The target is the bacterial nucleoid-associated protein IVW54_07035.

Target sequence: MSDDLESGRPNFDIGSLLKQAQELQGKLKQMQEQAGDKVVESSSGGGMVRATVDGLMRVRKIEIDPALLAANDKAMLEDMVVAAINDGLRRAQEIVGSEINQINPFAMLKNPGE

Starting antibody Fv, with its heavy (HC) and light (LC) chains each numbered sequentially: VH: QVQLVQSGAEVKKPGSSVKVSCKASGGTSKYQVFSWVRQAPGQGLEWMGSILAVINKGNYAQKFQGRVTITADESTSTAYMELSSLRSEDTAVYYCAREEESPLDHWGQGTLVTVSS VL: DIQMTQSPSSVSASVGDRVTITCRASQGNIYRLNWYQQKPGKAPKLLIYAASTLQSGVPSRFSGSGSGTDFTLTISSLQPEDFATYYCQQAGVYYTFGQGTKVEIK

This is the structural model for those sequences.
Amino acid sequence: MSDDLESGRPNFDIGSLLKQAQELQGKLKQMQEQAGDKVVESSSGGGMVRATVDGLMRVRKIEIDPALLAANDKAMLEDMVVAAINDGLRRAQEIVGSEINQINPFAMLKNPGE
Amino acid sequence: QVQLVQSGAEVKKPGSSVKVSCKASGGTSKYQVFSWVRQAPGQGLEWMGSILAVINKGNYAQKFQGRVTITADESTSTAYMELSSLRSEDTAVYYCAREEESPLDHWGQGTLVTVSS
Amino acid sequence: DIQMTQSPSSVSASVGDRVTITCRASQGNIYRLNWYQQKPGKAPKLLIYAASTLQSGVPSRFSGSGSGTDFTLTISSLQPEDFATYYCQQAGVYYTFGQGTKVEIK
Repeated sequence: MSDDLESGRPNFDIGSLLKQAQELQGKLKQMQEQAGDKVVESSSGGGMVRATVDGLMRVRKIEIDPALLAANDKAMLEDMVVAAINDGLRRAQEIVGSEINQINPFAMLKNPGE
Repeated sequence: QVQLVQSGAEVKKPGSSVKVSCKASGGTSKYQVFSWVRQAPGQGLEWMGSILAVINKGNYAQKFQGRVTITADESTSTAYMELSSLRSEDTAVYYCAREEESPLDHWGQGTLVTVSS
Repeated sequence: DIQMTQSPSSVSASVGDRVTITCRASQGNIYRLNWYQQKPGKAPKLLIYAASTLQSGVPSRFSGSGSGTDFTLTISSLQPEDFATYYCQQAGVYYTFGQGTKVEIK
């Protein structure tokens, strides 16, 4: 009658798997929200350009020293803004990556029937 | 590959000024940033300030604001640090450093400044 | 101003020992946390930048970790050439060094 592969299907509780999936999704959402609260300051040109970047890879603020603007060198300004932002993004990515490495997704999925 | 060569040791009296030079040779950085760091005998490292050579504009540690002047000559790749109103507490080795590929990855040999009456 | 506090002030250790040095910032999320080695009479030498990136030419027994305000330098197996003073440094618009940690022969 119900000879559904007693080795597999009767032991596979879809409700428990869905609950585990919901818990993983909740933890990932919490991490994402917490990543947005992590803010990194970076700079270039000896502090002439400062960037503020968050863990969601968003640039929140750029501060440019007026002396750099007064130099009237567009290419230099653009280079330093890029450098400050890229440094900030690199560090923000490392912070988020470190937190992801502390969460083992295989451990969360290792017992799907629970 | 960049080398930083500093001017020689100096002996100064209290109340006078000292000007230390730092000449860079080699290196590939598009925009030259020089930093100055000092170390009193038996003490730790203390950042004094940094300068962006192309616009000759720098940032100074608050402790030294008003007493230190950092300047640069991009055409000769040379930075200068002048410290005024010297006191005995200013006796230290003064280092210049540059960022080429990594933060402060190249340092000069240091310049001993001795302030004594 | 951000203050950087290192622990311990000194370590007495033998060749082959694992040495751990900590650095704590008084505030903030430190972006550019660097580690330097200095031997007597010599200029500092960059070991690690951005908390965990090993400078070119630095032996792999050196490693860095940490984020936020708490950072660690580890020497996995101390060698005779590693007896020196080690400094952490944050590098924003202003730079701040820790007070240093002297690693001495036991």

All structures and outcomes here are computed by comparing predicted interfaces, not measured.

## Mutant 1

What does HC Y31N/LC Y31R do to the starting design, our first reference? The calculation disfavors it. In the reference, HC Tyr31 in CDR-H1 lies against the target's helical Met76, Asp79 and Met80 and hydrogen-bonds to Asp79. LC Tyr31 in CDR-L1 covers target Val40, Glu41, Ser42 and Arg91. The mutant has no reliable pose, plausibly because both broad aromatic surfaces are gone.

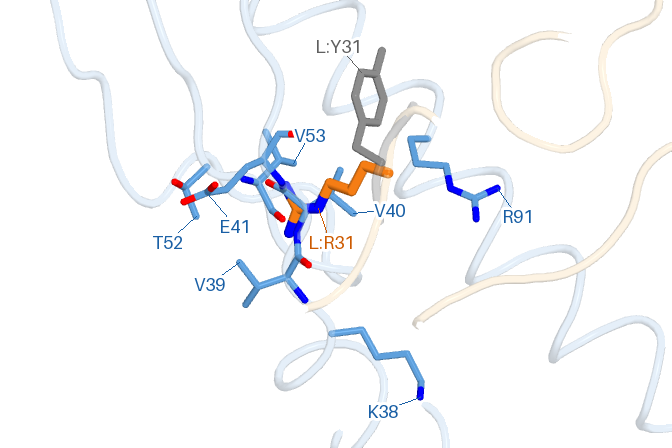
LC Y31R overlaid on the earlier pose near target Val40, Glu41 and Arg91, with the old side chain gray, the new one orange and the target blue. Only one of the repeated predictions is pictured each time, with dashes for its possible hydrogen bonds; only those that persist from model to model count as bonds in the text.

## Mutant 2

How does CDR-H2 take HC V54I/I55T/K57F? Affinity is expected to fall. HC Val54 normally touches target Met76, HC Ile55 nestles among Met48, Ala67, Leu68 and Met76, and HC Lys57 forms a salt bridge with Asp65. The mutant's placement is uncertain, but a small, polar threonine seems a poor match for that greasy patch.

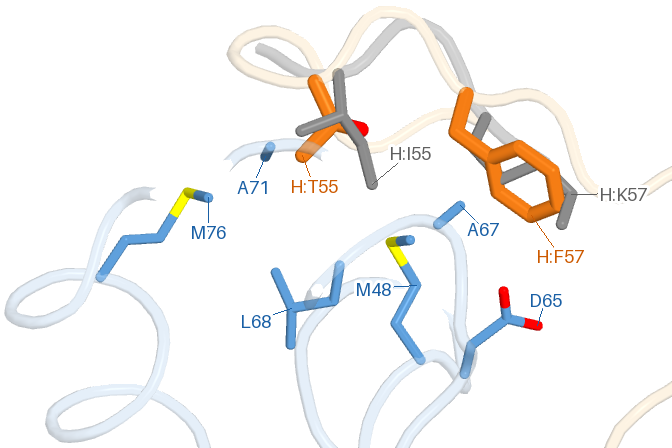
HC I55T and K57F near target Met48, Asp65, Ala67, Leu68 and Met76.

## Mutant 3

What about HC L52G/LC Y31F? The pair is disfavored by the calculation, which finds no convincing pose. Glycine removes the CDR-H2 side chain resting on target Gly45, Met48 and Met80, while phenylalanine removes only a hydroxyl. The leucine looks like the greater loss, though the effects cannot be separated.

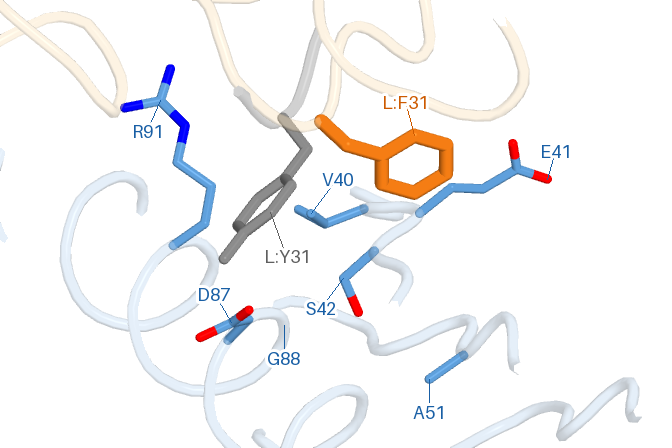
LC Y31F overlaid on the earlier pose near target Val40, Glu41, Ser42 and Arg91.

## Mutant 4

Where does HC L52Y/LC Y31L/LC G92L lead? To lower predicted affinity. Tyrosine may crowd the target methionines beside HC Leu52, and the LC loses a ring while gaining bulk at Gly92, a CDR-L3 residue that only grazes target Ser43. With the docking unresolved, these remain guesses.

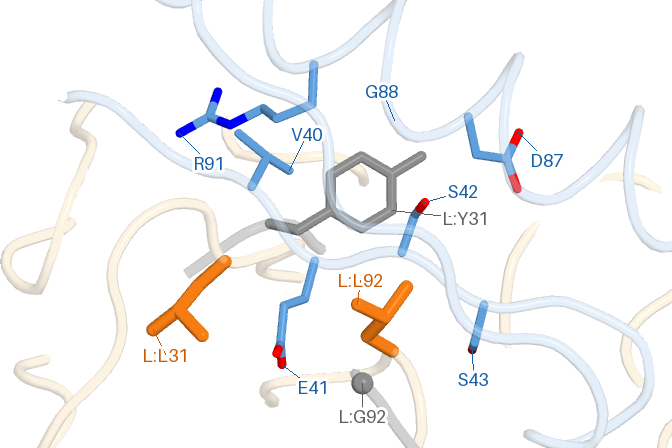
LC Y31L and G92L overlaid on the earlier pose near target Val40 through Ser43 and Arg91.

## Mutant 5

How does LC Y31K/R32T/V93I compare? It is expected to reduce affinity. In the reference, LC Arg32 brushes target Ser43 and LC Val93 leans on Arg50. No dependable pose emerges, but replacing LC Tyr31 with lysine could put a positive charge beside target Arg91.

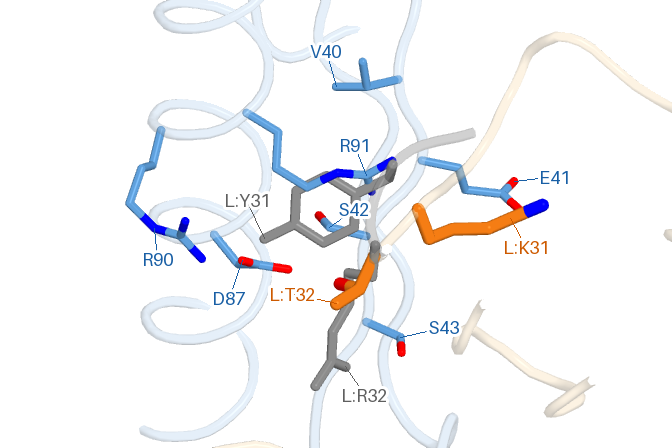
LC Y31K and R32T near target Glu41, Ser42, Ser43 and Arg91.

## Mutant 6

What follows from HC S102H/LC R32Y? The calculation favors it, and it becomes the reference. LC Tyr32 lies against target Arg91, where the old arginine merely skimmed Ser43. A ring is a plausible partner for arginine's flat, charged end. HC position 102, in CDR-H3, makes no lasting contact before or after, though its contribution cannot be excluded. Meanwhile, LC Tyr31 gives up Arg91, and HC Asn59 loses its hydrogen bond to the target's Gly46 backbone.

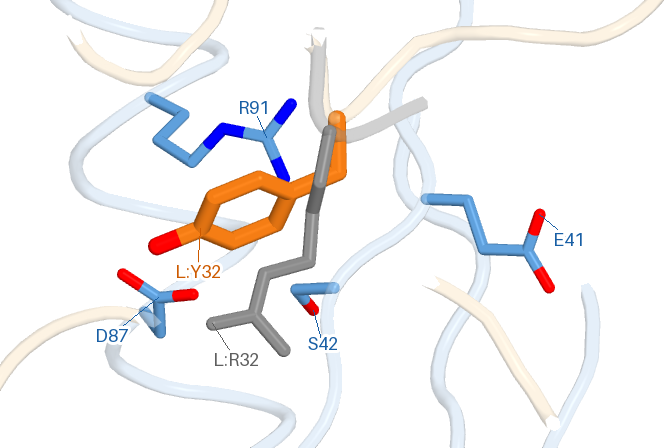
LC R32Y near target Glu41, Ser42, Asp87 and Arg91, with the old binder overlaid on the new pose.

## Mutant 7

What does HC L52I do on its own? Predicted affinity drops, and the pose becomes uncertain. HC Leu52 sits against target Met48 and Met80. Isoleucine is equally large but branches closer to the backbone, so together with the glycine and tyrosine mutants, this suggests that leucine's particular shape matters.

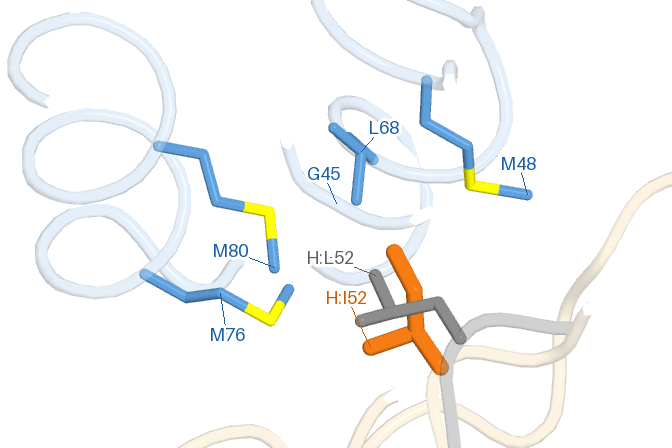
HC L52I near target Gly45, Met48 and Met80.

## Mutant 8

How is HC I55V/LC Y31R judged? It is strongly disfavored by the calculation, with no trustworthy pose. HC Ile55 now reaches target Met48, Ala67, Leu68, Ala71 and Met76, and the shorter valine may underfill that patch. LC Tyr31 also gives up the ring that rests on target Glu41, so either substitution could be responsible.

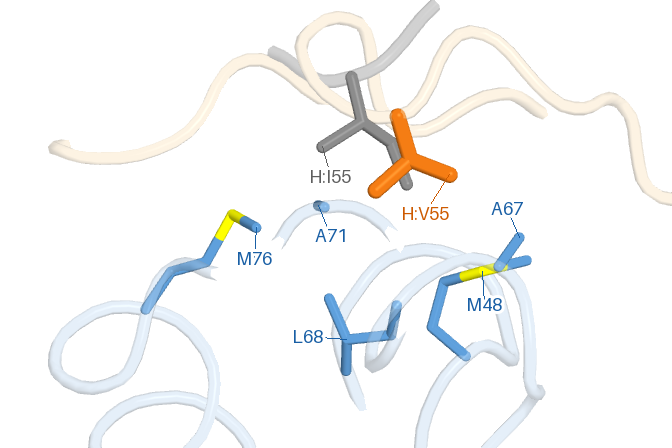
HC I55V near target Met48, Ala67, Leu68, Ala71 and Met76.

## Mutant 9

What comes of HC Y31I/HC E99W/LC N29D? A large expected loss of affinity. The model cannot place this mutant securely, but the old contacts offer clues. Isoleucine cannot reproduce HC Tyr31's hydrogen bond to target Asp79. Tryptophan adds bulk where HC Glu99, in CDR-H3, bonds to the backbone of target Gly46. LC Asp29 may also bring negative charge toward target Glu41.

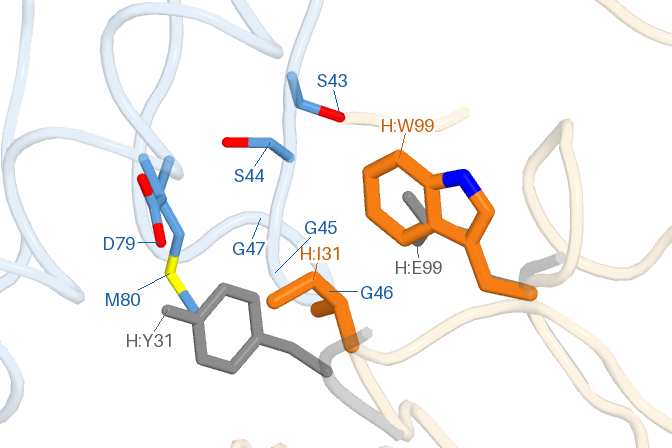
HC Y31I and E99W overlaid on the earlier pose near target Gly45, Gly46, Asp79 and Met80.

## Mutant 10

How does HC L52Y/LC G92Y fare? The calculation strongly disfavors it and settles on no clear pose. One ring replaces the leucine against target Met48 and Met80, and the other replaces a glycine at the edge of target Gly47 and Arg50. Crowding at either site is plausible.

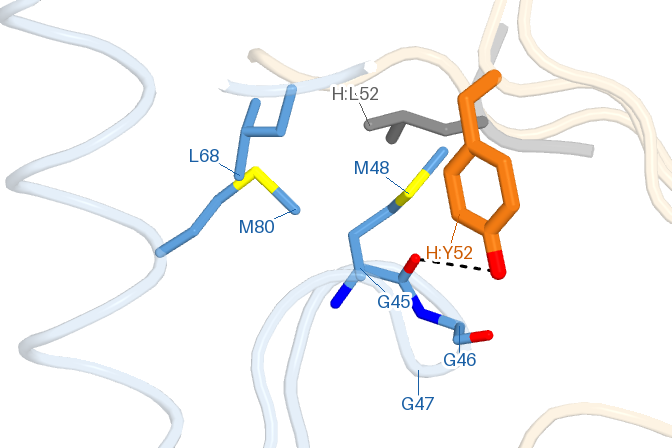
HC L52Y near target Gly45, Met48 and Met80.

## Mutant 11

What is the effect of HC Y31K alone? It is expected to reduce affinity. Lysine could in principle pair with target Asp79, yet no firm pose appears. A flexible, charged chain is probably a poor substitute for a ring spread over target Met76 and Met80.

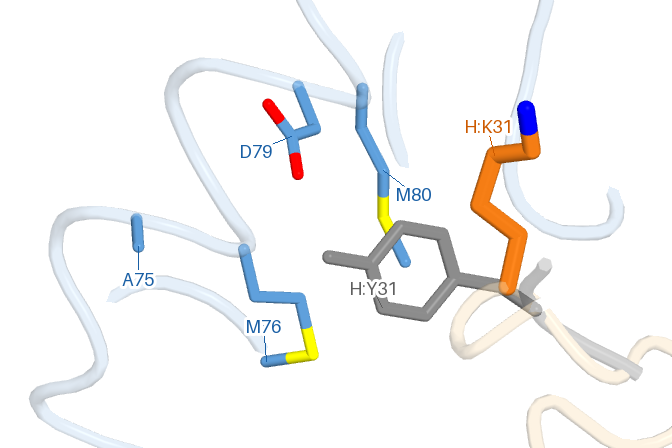
HC Y31K near target Met76, Asp79 and Met80.

## Mutant 12

And HC Y31F/LC Y31F/LC V93M? This mutant is disfavored by the calculation. HC Phe31 contacts target Gly45, Asp79, Met80 and Ala83, but loses Met76 and the hydrogen bond to Asp79. LC Phe31 keeps target Glu41 and adds Arg50, while LC Met93 only grazes Arg50 and Asp65. HC Ile55 also slips off target Met48. The missing HC hydroxyl may matter, but it is not tested alone.

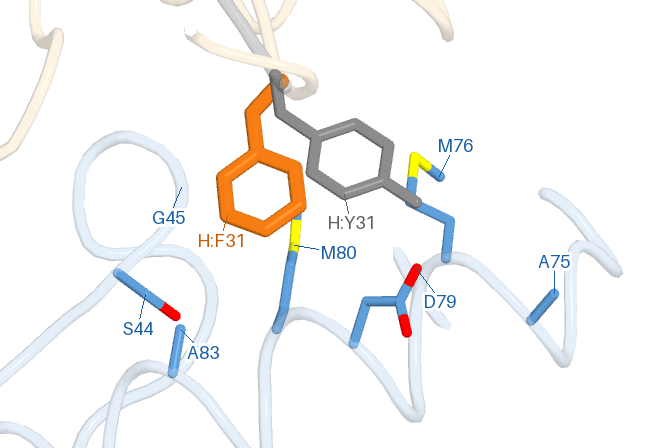
HC Y31F near target Gly45, Met76, Asp79, Met80 and Ala83.

## Mutant 13

What happens with HC K57A/LC T53S? Affinity is expected to rise, and both substitutions enter the reference. HC Lys57, by now without its salt bridge, rests on target Ala67, whereas alanine lightly touches Ala67 and Met48. In CDR-L2, LC Ser53 loses threonine's hydrogen bond to target Glu94 and stays only loosely in touch. These thinner contacts do not explain the gain.

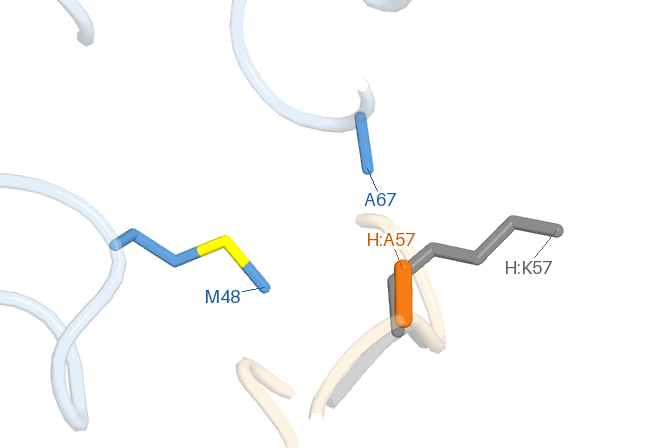
HC K57A near target Met48 and Ala67.

## Mutant 14

How does the model respond to HC I55W/E99R? It predicts much weaker binding and offers no reliable pose. Tryptophan may be too large for HC Ile55's place against target Met48, Ala67 and Leu68. Arginine reverses the charge of HC Glu99 and cannot accept a hydrogen bond from the target's Gly46 backbone as glutamate can.

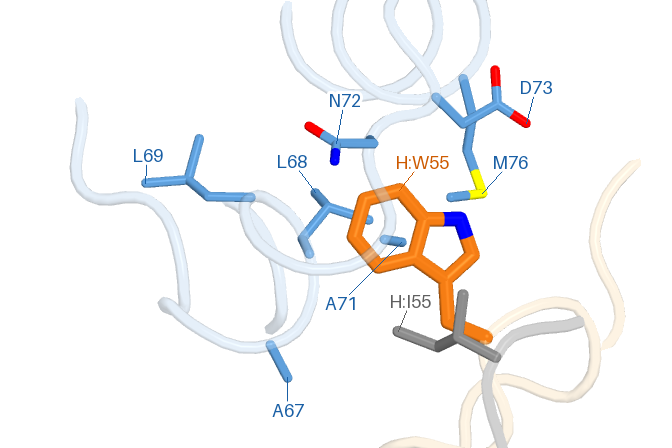
HC I55W overlaid on the earlier pose near target Ala67, Leu68, Ala71 and Met76.

## Mutant 15

What does HC E100D/LC I30S/LC G92N bring? It is favored by the calculation and takes over as the reference. Where glycine hardly met the target, LC Asn92 hydrogen-bonds to Glu41 and makes a backbone hydrogen bond with Ser43. A compact amide may suit this polar strand better than the leucine or tyrosine tried earlier.

HC Asn59 also regains its bond to target Gly46. LC position 30 still just skims target Glu41, and HC position 100 remains without a stable contact. Asn92 is the most visible change, but the gain belongs to the set.

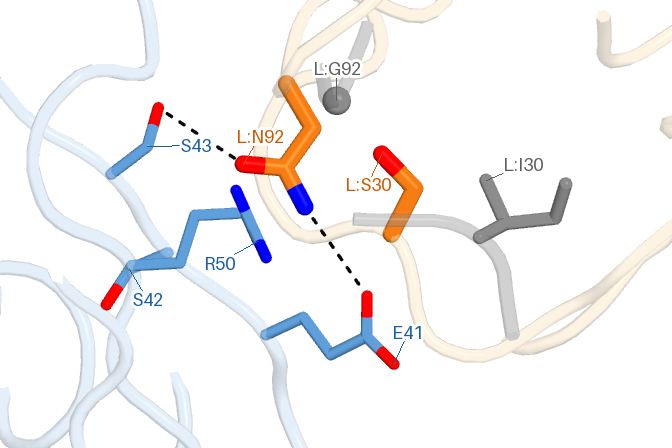
LC G92N and I30S near target Glu41, Ser42, Ser43 and Arg50.

## Mutant 16

Where does HC I55F/G58R land? Far below the reference in predicted affinity, with its docking unresolved. Phenylalanine replaces the isoleucine on target Met48, Ala67 and Leu68, and arginine replaces a glycine just beside Met48. Both smaller and larger residues at HC position 55 have now accompanied losses. That suggests a close fit, although other substitutions always came along.

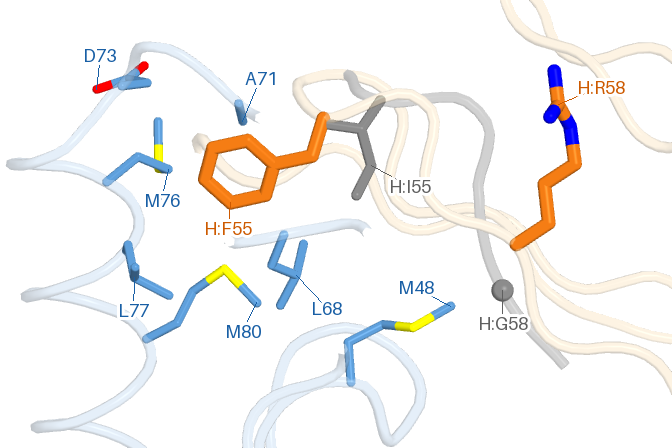
HC I55F and G58R near target Met48, Leu68, Ala71 and Met76.

## Mutant 17

What does the single substitution HC P103A do? It is expected to enhance affinity and is carried forward. Neither proline nor alanine holds a contact with the target, so the effect is presumably indirect, perhaps through a freer CDR-H3 backbone. Neighboring HC His102 gains a hydrogen bond to the backbone of target Ser43, HC Ile55 reaches Ala71, and LC Val93 meets Gly47. In exchange, HC Val54 leaves Met76 and LC Asn92 loses its backbone bond with Ser43.

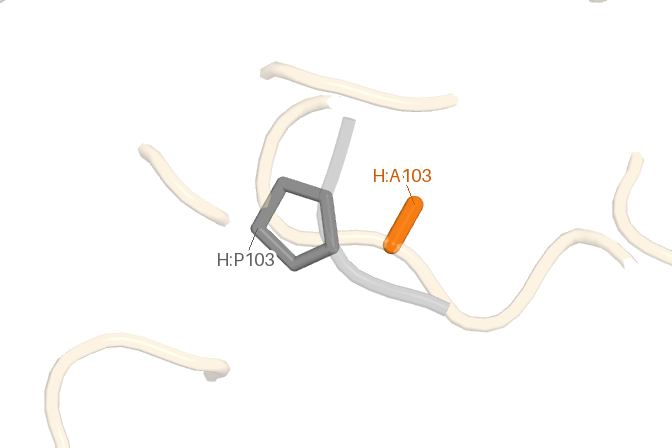
HC P103A, with no target residue near enough to be drawn.

## Mutant 18

How does HC E101D/LC N29I/LC Y95S turn out? The calculation favors it, making it the reference. HC Glu101 had no persistent contact, but the shorter aspartate forms salt bridges with target Arg90 and Arg91, which may outweigh its closeness to the like-charged Asp87. LC position 29 lets go of target Glu41, and LC position 95 loses its faint contact with Gly46.

Elsewhere, HC Ala57 settles on target Met48, HC His102 on Asp87 and LC Ser30 on Val40. HC Lys30 loses its salt bridge to Asp79, and HC His102 and LC Tyr32 lose hydrogen bonds to the Ser43 backbone. The new charge pairing is an attractive explanation, but it is not isolated.

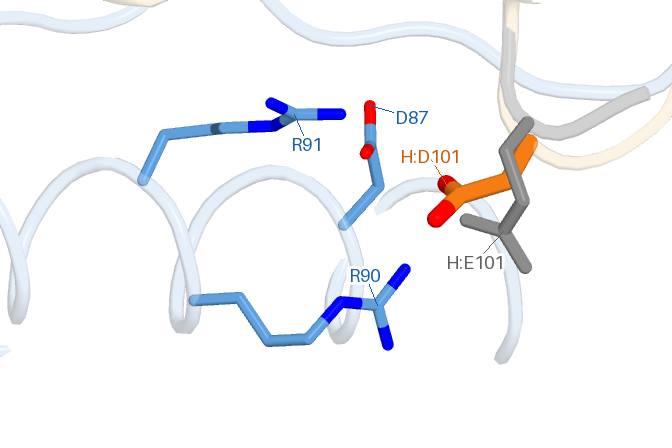
HC E101D near target Asp87, Arg90 and Arg91.

## What the predictions favor

Mutant 18 is the best design overall, with a confidently modelled interface and far higher predicted affinity than the start. It carries HC K57A/E100D/E101D/S102H/P103A and LC N29I/I30S/R32Y/T53S/G92N/Y95S.

Final sequence: VH: QVQLVQSGAEVKKPGSSVKVSCKASGGTSKYQVFSWVRQAPGQGLEWMGSILAVINAGNYAQKFQGRVTITADESTSTAYMELSSLRSEDTAVYYCAREDDHALDHWGQGTLVTVSS VL: DIQMTQSPSSVSASVGDRVTITCRASQGISYYLNWYQQKPGKAPKLLIYAASSLQSGVPSRFSGSGSGTDFTLTISSLQPEDFATYYCQQANVYSTFGQGTKVEIK

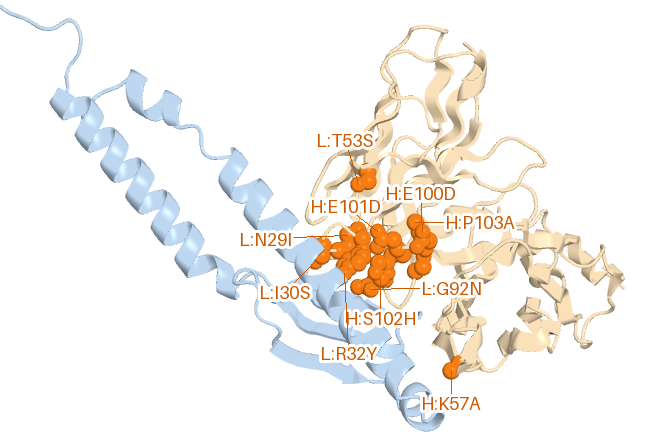
The final complex, with the target pale blue, the binder pale orange and side chains that differ from the start shown as orange spheres.

On the target's hydrophobic patch around Met48, Leu68, Met76 and Met80, the predictions favor closely fitting aliphatic residues: HC Leu52 and Ile55, flanked by Val54 and a small Ala57. HC Tyr31 suits the adjoining helix, covering its methionines and hydrogen-bonding to Asp79. At the target's glycine loop, HC Val33 supplies compact packing and HC Asn59 a bond to the backbone.

The charged target helix is best met with rings and an acid. HC Asp101 pairs with Arg90 and Arg91, while HC His102 and LC Tyr32 both hydrogen-bond to Asp87. LC Tyr31 ends up against Glu94 and Ile95, with a backbone hydrogen bond to Arg91. Along the target's strands, modest side chains are favored, with LC Asn92 bonding to Glu41 and Ser43, and LC Val93 resting on Arg50.

The calculation argues against replacing either Tyr31, reshaping HC Leu52 or Ile55, or placing large side chains at HC position 99 or LC position 92. Only HC Leu52 and HC Tyr31 have single substitutions behind those warnings, so the others are less certain.